The target is a tRNA(adenine(34)) deaminase from Bacteroidota, with this sequence: MKYRTISLLLVAIAVVGCNTSKKMNQNNYSLDSSTLSDGNNIENSKAELTEKDLKYLKQCLILAEDALMAGDEPFGSILVNQRDEVIATARNRVNEINVLAHPEIELAKWAAENLSEEERKNTTMYTSGEHCPMCATAHGWVKIGGLVYLHSSHQLGEWLKEFGVKDAPINFIPVEDLIKDADIKGPAKGDLIEDIKQLHKRYHQRK

The starting design is a 76-residue minibinder with three helices: SQEEFLDMLDEMSAELRKVAISEEDDPESKREQIAILEGLLAELAEVRAANDFTPAQEKDLDAYEARVRREIKGLQ

Modelled complex:
Amino acid sequence: MKYRTISLLLVAIAVVGCNTSKKMNQNNYSLDSSTLSDGNNIENSKAELTEKDLKYLKQCLILAEDALMAGDEPFGSILVNQRDEVIATARNRVNEINVLAHPEIELAKWAAENLSEEERKNTTMYTSGEHCPMCATAHGWVKIGGLVYLHSSHQLGEWLKEFGVKDAPINFIPVEDLIKDADIKGPAKGDLIEDIKQLHKRYHQRK
Amino acid sequence: SQEEFLDMLDEMSAELRKVAISEEDDPESKREQIAILEGLLAELAEVRAANDFTPAQEKDLDAYEARVRREIKGLQ
């Protein structure tokens, strides 16, 4: 069955999109929301993420959705420097290129090629999913100073069981057991978890 | 069909994404973005009224609606 009515909104949205200019408004915009409502997103602990961290993880979610729209696994990652600038982005391309085409590998390579050791030490990778062992060891070799992930490998494993998906051909190891000298935060709490779960669900429903 | 359903979700999500990546923060831009998002909710309601979705599909539409409502709340 064809679902009608959606095309009318596309016209209106395109007009609005053409008139926007960039600005620095994202700092408080989505993370001040009282829908998250308590300290789940801001509590001070190893797993606690700041409002800024959640803003960057939302960008990773958007990149993960881009990957899904392109027919790839819904993973997205960014690099953020010491000045709070997003200096590189990547998304999953495993169905476009090959099974090793993970955004975290692409960004680790980019950092090694484009940043000094001191710059990498002061850089944080934000990613929609906790590194698999391949990506975790690459992150460690490149010495990127921080890692913040939206969902854990454990959470993904539970979701894939729920969706009826076969186990991956590797054993997942917590990133803290593979990376010695990085500041690691995750998983996130709150509504972004359901959003990224829905992207994984949609990906596997097509297969 | 399930493929048609997923295509519709992709299209609706693409519209939501355009608002979510906007960097405009002035009050007029926020009102325009809220109006667009409210239009998405209204269209979702029309689509739900005009079609028979499975319980699993209805659950996915609930998740999409919740995502739209969170974006609206973040702009207020």

The site has two kinds of surface. Near the target's N terminus, Tyr3, Ile6, Leu10 and Ile13 offer hydrophobic packing, mostly to binder helices 1 and 2. Elsewhere, target helices present the charged Lys58, Glu65, Asp191, Asp195, Lys201, Arg202 and Arg206 to binder helices 1 and 3. Every structure and effect on binding described here is computed, not measured.

Replacements are always in the binder. Each variant is built on, and compared with, the parent sequence, meaning the best design so far.

The first variant combines Glu4Asp in helix 1 with Asp25Glu in a loop. Glu4 grazes target Lys2 and Tyr3, while Asp25 has no lasting partner. Computed binding goes down, and the complex cannot be modelled reliably. Both charges are preserved, and such sparse contacts do not explain the loss.

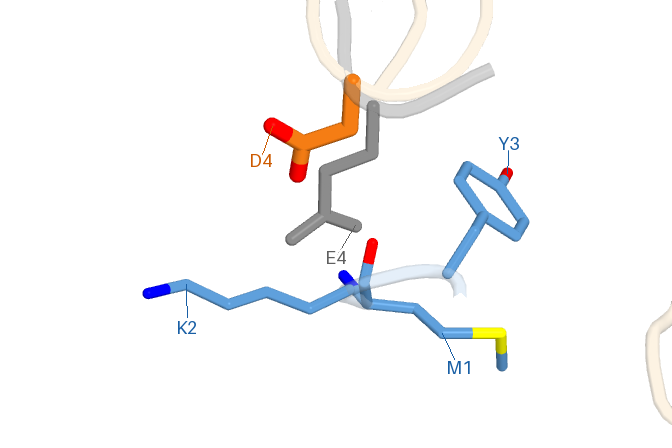
Glu4Asp beside target Met1, Lys2 and Tyr3, with the old side chain gray, the new one orange and target residues blue. Only one of the repeated predictions is pictured each time, with dashes for its possible hydrogen bonds; the description keeps to bonds found in a majority of the models.

Glu23Trp and Glu24Tyr put aromatic rings in the first loop, where Glu23 is free of the target and Glu24 just reaches target Asn25. The variant is predicted to bind more weakly, with no dependable placement. Large rings may suit an exposed loop less well than carboxylates do.

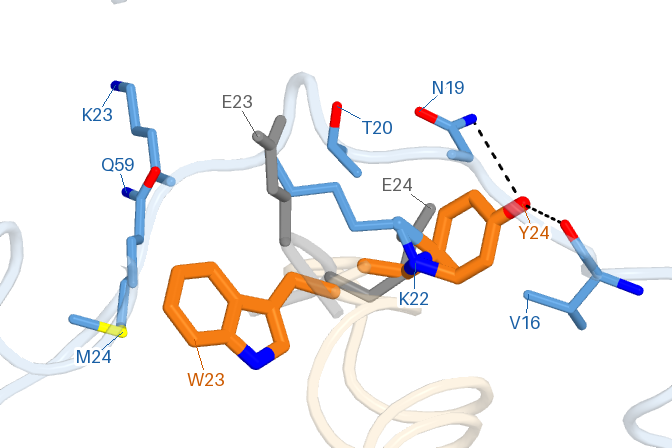
Glu23Trp and Glu24Tyr, with target residues including Asn19, Lys22, Lys23 and Met24.

Next come Ser1Arg and Glu71Tyr. The N-terminal Ser1 brushes target Tyr3, and Glu71 in helix 3 hydrogen-bonds to target Tyr29 and forms a salt bridge with target Lys58. The pair is predicted to be deleterious. The binder's position becomes uncertain, possibly because tyrosine cannot keep that salt bridge.

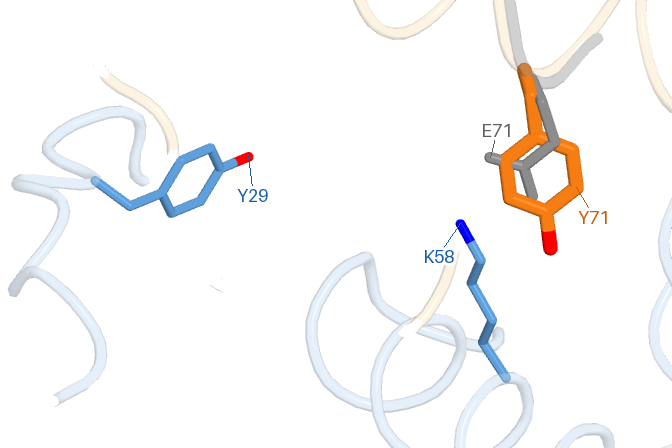
Glu71Tyr with target Tyr29 and Lys58.

Ile21Tyr in helix 1 accompanies Val47Leu in helix 2. Ile21 rests against target Ile62, and Val47 lightly contacts target Arg4. Computed binding goes up sharply, and both replacements enter the parent sequence. Tyr21 lies against target Lys58, Leu61, Ile62 and Leu192 and hydrogen-bonds to target Asp195, while Leu47 meets target Ile6. Tyrosine plausibly fits because its ring covers a nonpolar patch while its hydroxyl reaches the acidic rim, although neither replacement is tested alone. The binder also shifts: its Arg17 trades target Asp66 for Glu65, and its Glu23 settles against target Lys55.

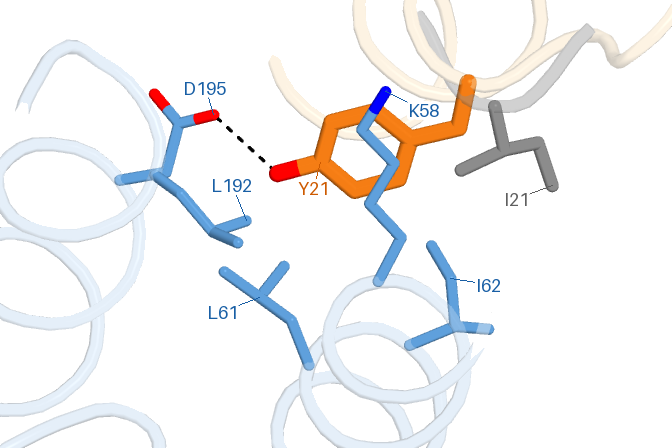
Ile21Tyr among target Lys58, Leu61, Ile62, Leu192 and Asp195, with the old binder overlaid on the new pose.

Tyr21Leu removes that ring and hydroxyl, and Gly39Tyr adds bulk at a helix 2 position with no persistent target contact. The variant is predicted to bind far more weakly and yields no trustworthy complex. Leucine probably covers less of the patch and cannot bond to target Asp195, though Tyr39 may also interfere.

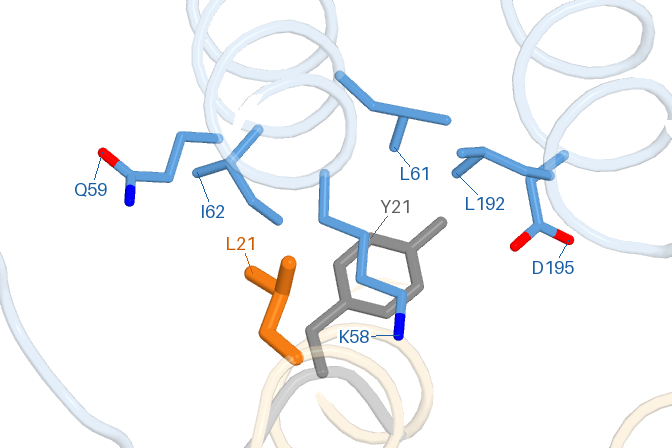
Tyr21Leu laid onto the earlier pose, near target Lys58, Leu61, Ile62, Leu192 and Asp195.

Glu11Asp and Asp52Glu each exchange one acid for the other. Glu11 in helix 1 skims target Met69, and Asp52 in the second loop has no regular partner. The pair is predicted to be neutral, so the parent sequence stays. Both positions remain peripheral despite a shift in the binder, which may explain their tolerance.

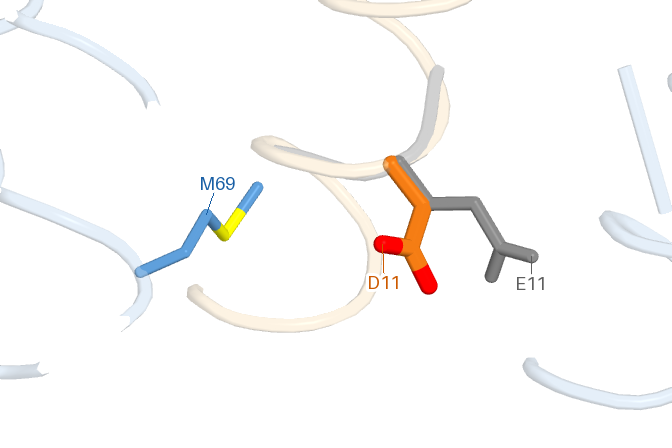
Glu11Asp near target Met69, with the old binder overlaid on the new pose.

Consider Glu23Asp with Glu43Lys. Glu23 leans on target Lys55, while Glu43 in helix 2 lies against target Ile6 and Leu10 and hydrogen-bonds to the backbone of target Ser7. Computed binding goes down. The binder docks differently, and neither new residue keeps a stable contact. Aspartate may be too short, and lysine cannot accept a hydrogen bond as glutamate does.

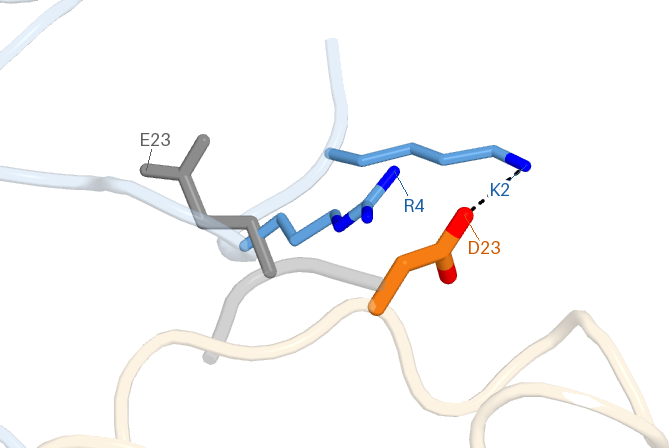
Glu23Asp with target Lys2 and Arg4, the old binder overlaid on the new pose.

Arg17Pro is paired with Asn51His. Arg17 in helix 1 touches target Leu61 and forms a salt bridge with target Glu65, despite the like charge of target Arg202 nearby. The loop residue Asn51 sits against target Tyr3. This variant is predicted to be strongly deleterious, and no reliable binding mode emerges. Proline removes the charge and, lacking a backbone amide hydrogen, probably distorts the helix.

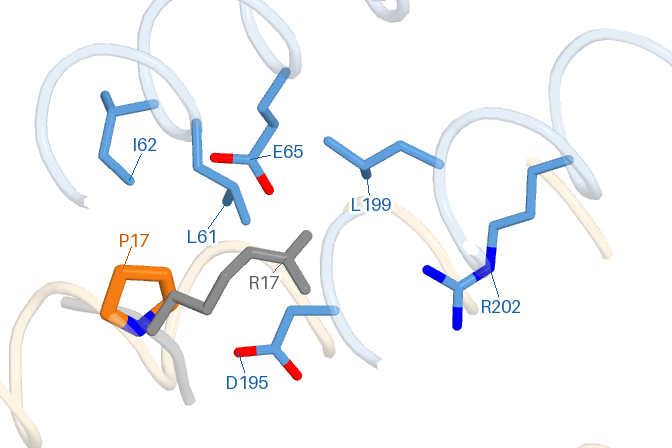
Arg17Pro laid onto the earlier pose, near target Leu61, Glu65 and Arg202.

Phe5Gln and Leu6Glu make the start of helix 1 more polar. Phe5 grazes target Tyr3, whereas Leu6 nestles against target Gln205 and Arg206, with a backbone hydrogen bond to the latter. Computed binding goes down steeply. The binder shifts, and its Glu6 and Asp7 form salt bridges with target Arg202, while its Leu9 and Ser13 lose hold of that residue. New ion pairs apparently do not repay the lost nonpolar packing.

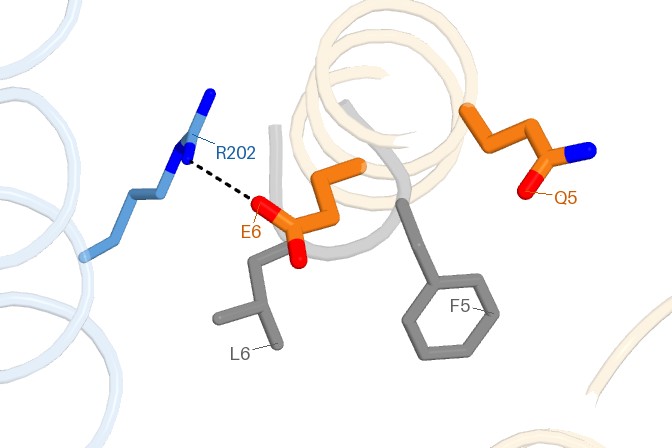
Phe5Gln and Leu6Glu near target Arg202, with the old binder overlaid on the new pose.

Glu23Gln and Glu43Met neutralize two glutamates, the first touching target Lys55 and the second target Ile6, Ser7 and Leu10. The resulting binder is predicted to bind much more weakly and cannot be placed with confidence. Methionine offers a long nonpolar chain, so the loss suggests that one or both carboxylates matter.

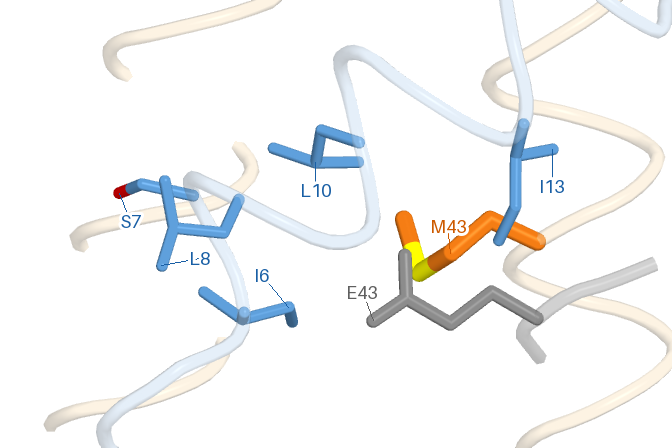
Glu43Met beside target Ile6, Ser7, Leu8, Leu10 and Ile13.

Another variant carries Tyr21Arg and Arg70Pro. Tyr21 covers the patch around target Leu61 and Leu192, and Arg70 in helix 3 pairs with target Asp191. Computed binding goes down by a large margin, leaving no credible arrangement. Arginine may substitute poorly for a ring on nonpolar surface, while proline removes a salt bridge and may disrupt helix 3.

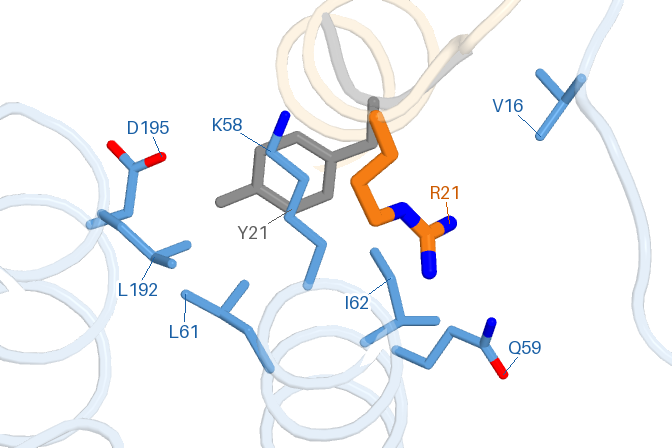
Tyr21Arg laid onto the earlier pose, among target Lys58, Leu61, Ile62, Leu192 and Asp195.

Glu11Ala and Glu43Ala trim two side chains. Glu11 only skims target Met69, whereas Glu43 engages target Ile6, Ser7 and Leu10. The combination is predicted to be highly deleterious. In the shifted complex, Ala11 brushes target Ser7, and Ala43 keeps only target Leu10. The lost reach and hydrogen bond of Glu43 are a likely cause, though the charge at position 11 could also count.

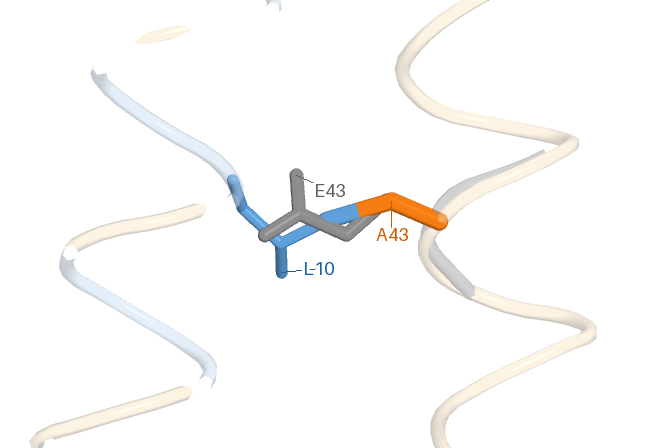
Glu43Ala near target Leu10, with the old binder overlaid on the new pose.

Ile36Ser and Glu43Val both fall in helix 2. Ile36 just reaches target Ile13, and Glu43 again starts with its packing and its bond to the target backbone. Computed binding goes down greatly, and the docking is unresolved. Valine is short and has no polar tip, and both new residues may make the helix less stable.

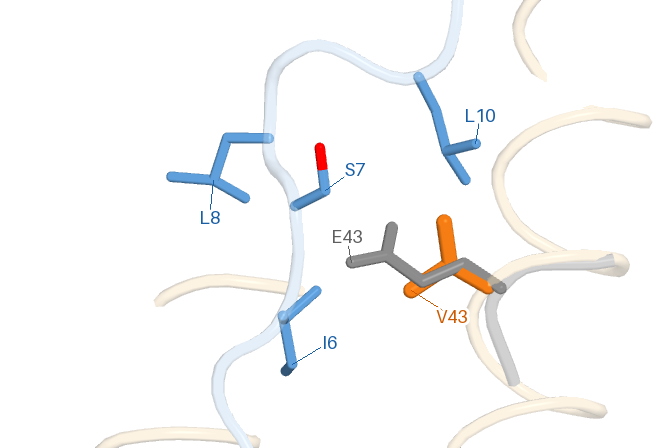
Glu43Val laid onto the earlier pose, beside target Ile6, Ser7, Leu8 and Leu10.

Ala63Gln and Glu71Gln place two amides in helix 3. In the current parent sequence, neither old residue holds a lasting target contact. The variant is predicted to bind more tightly, and both replacements are carried forward. The binder shifts, and Gln63 hydrogen-bonds to target Lys201, while Gln71 remains unengaged. Glutamine's longer reach at position 63 is a plausible explanation, but removing the charge at 71 may contribute.

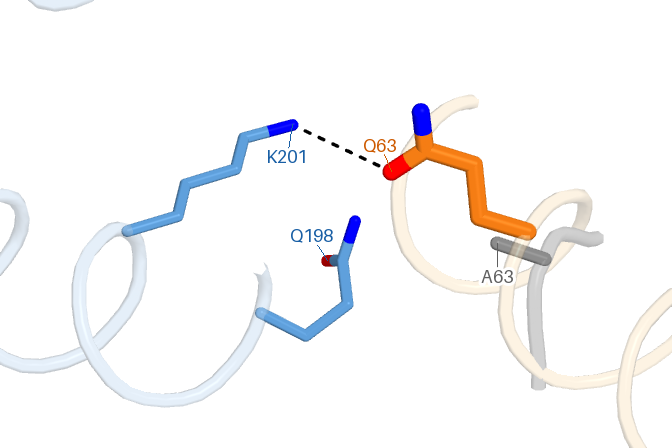
Ala63Gln with target Gln198 and Lys201.

Arg17Glu reverses a charge, and Leu40Phe enlarges a helix 2 side chain. Arg17 pairs with target Glu65, and Leu40 rests on target Leu10. The changes are predicted to be severely deleterious, with no convincing complex. Glu17 would probably repel target Glu65, and the phenyl ring may crowd its neighbors.

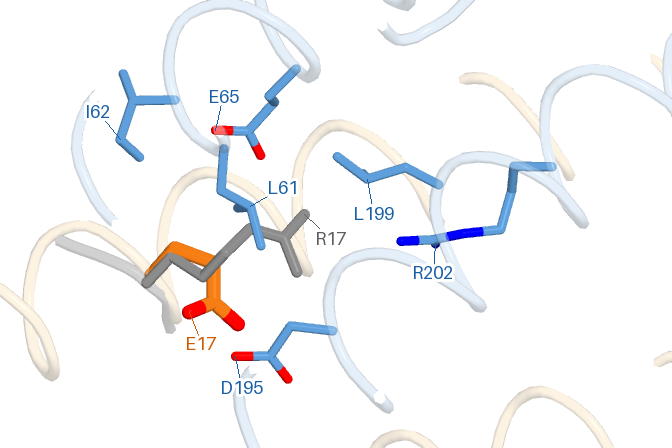
Arg17Glu laid onto the earlier pose, near target Leu61, Glu65, Asp195 and Arg202.

Asp7Ser and Arg70Thr introduce small hydroxyl side chains. Asp7 in helix 1 forms a salt bridge with target Arg206, as Arg70 does with target Asp191. Computed binding goes down markedly. Each new residue only grazes the former partner, and as the binder shifts, its Arg67 also loses a salt bridge to target Asp191. Short, neutral groups seem unable to stand in for these ion pairs.

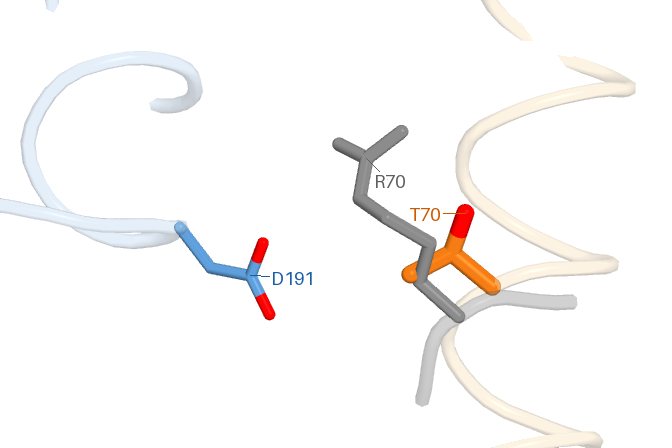
Arg70Thr beside target Asp191.

The best design overall carries Ile21Tyr, Val47Leu, Ala63Gln and Glu71Gln. Its interface is confidently modelled, and it is predicted to bind far more tightly than the starting design. Its sequence is: SQEEFLDMLDEMSAELRKVAYSEEDDPESKREQIAILEGLLAELAELRAANDFTPAQEKDLDQYEARVRRQIKGLQ

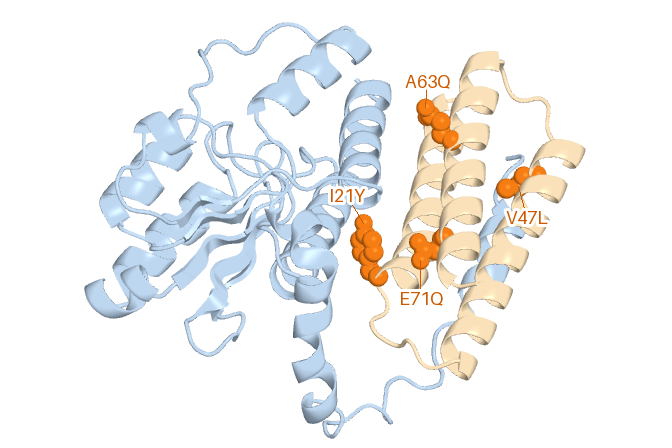
The whole final complex, with the target pale blue, the binder pale orange and side chains that differ from the start as orange spheres.

Because replacements come in pairs, what this target wants at any single position is an inference. The predictions favor tyrosine at binder position 21, covering target Leu61, Ile62 and Leu192 and bonding to Asp195. They also favor nonpolar packing, with binder Leu6 against target Gln205 and Arg206, binder Leu40 and Leu47 against target Leu10 and Ile6, and binder Phe5, Met8 and Phe53 around target Tyr3. At position 43 they favor glutamate, whose carbon chain packs while its tip stays polar.

Across the charged surface, the favored design matches binder Asp7 and Asp10 to target Arg206, binder Arg17 to target Glu65, binder Asp60 and Gln63 to target Lys201, and binder Arg67 and Arg70 to target Asp191. The predictions argue against proline within the helices, aromatic rings at loop positions 23 and 24, polar residues at 5 and 6, and removing or reversing these paired charges.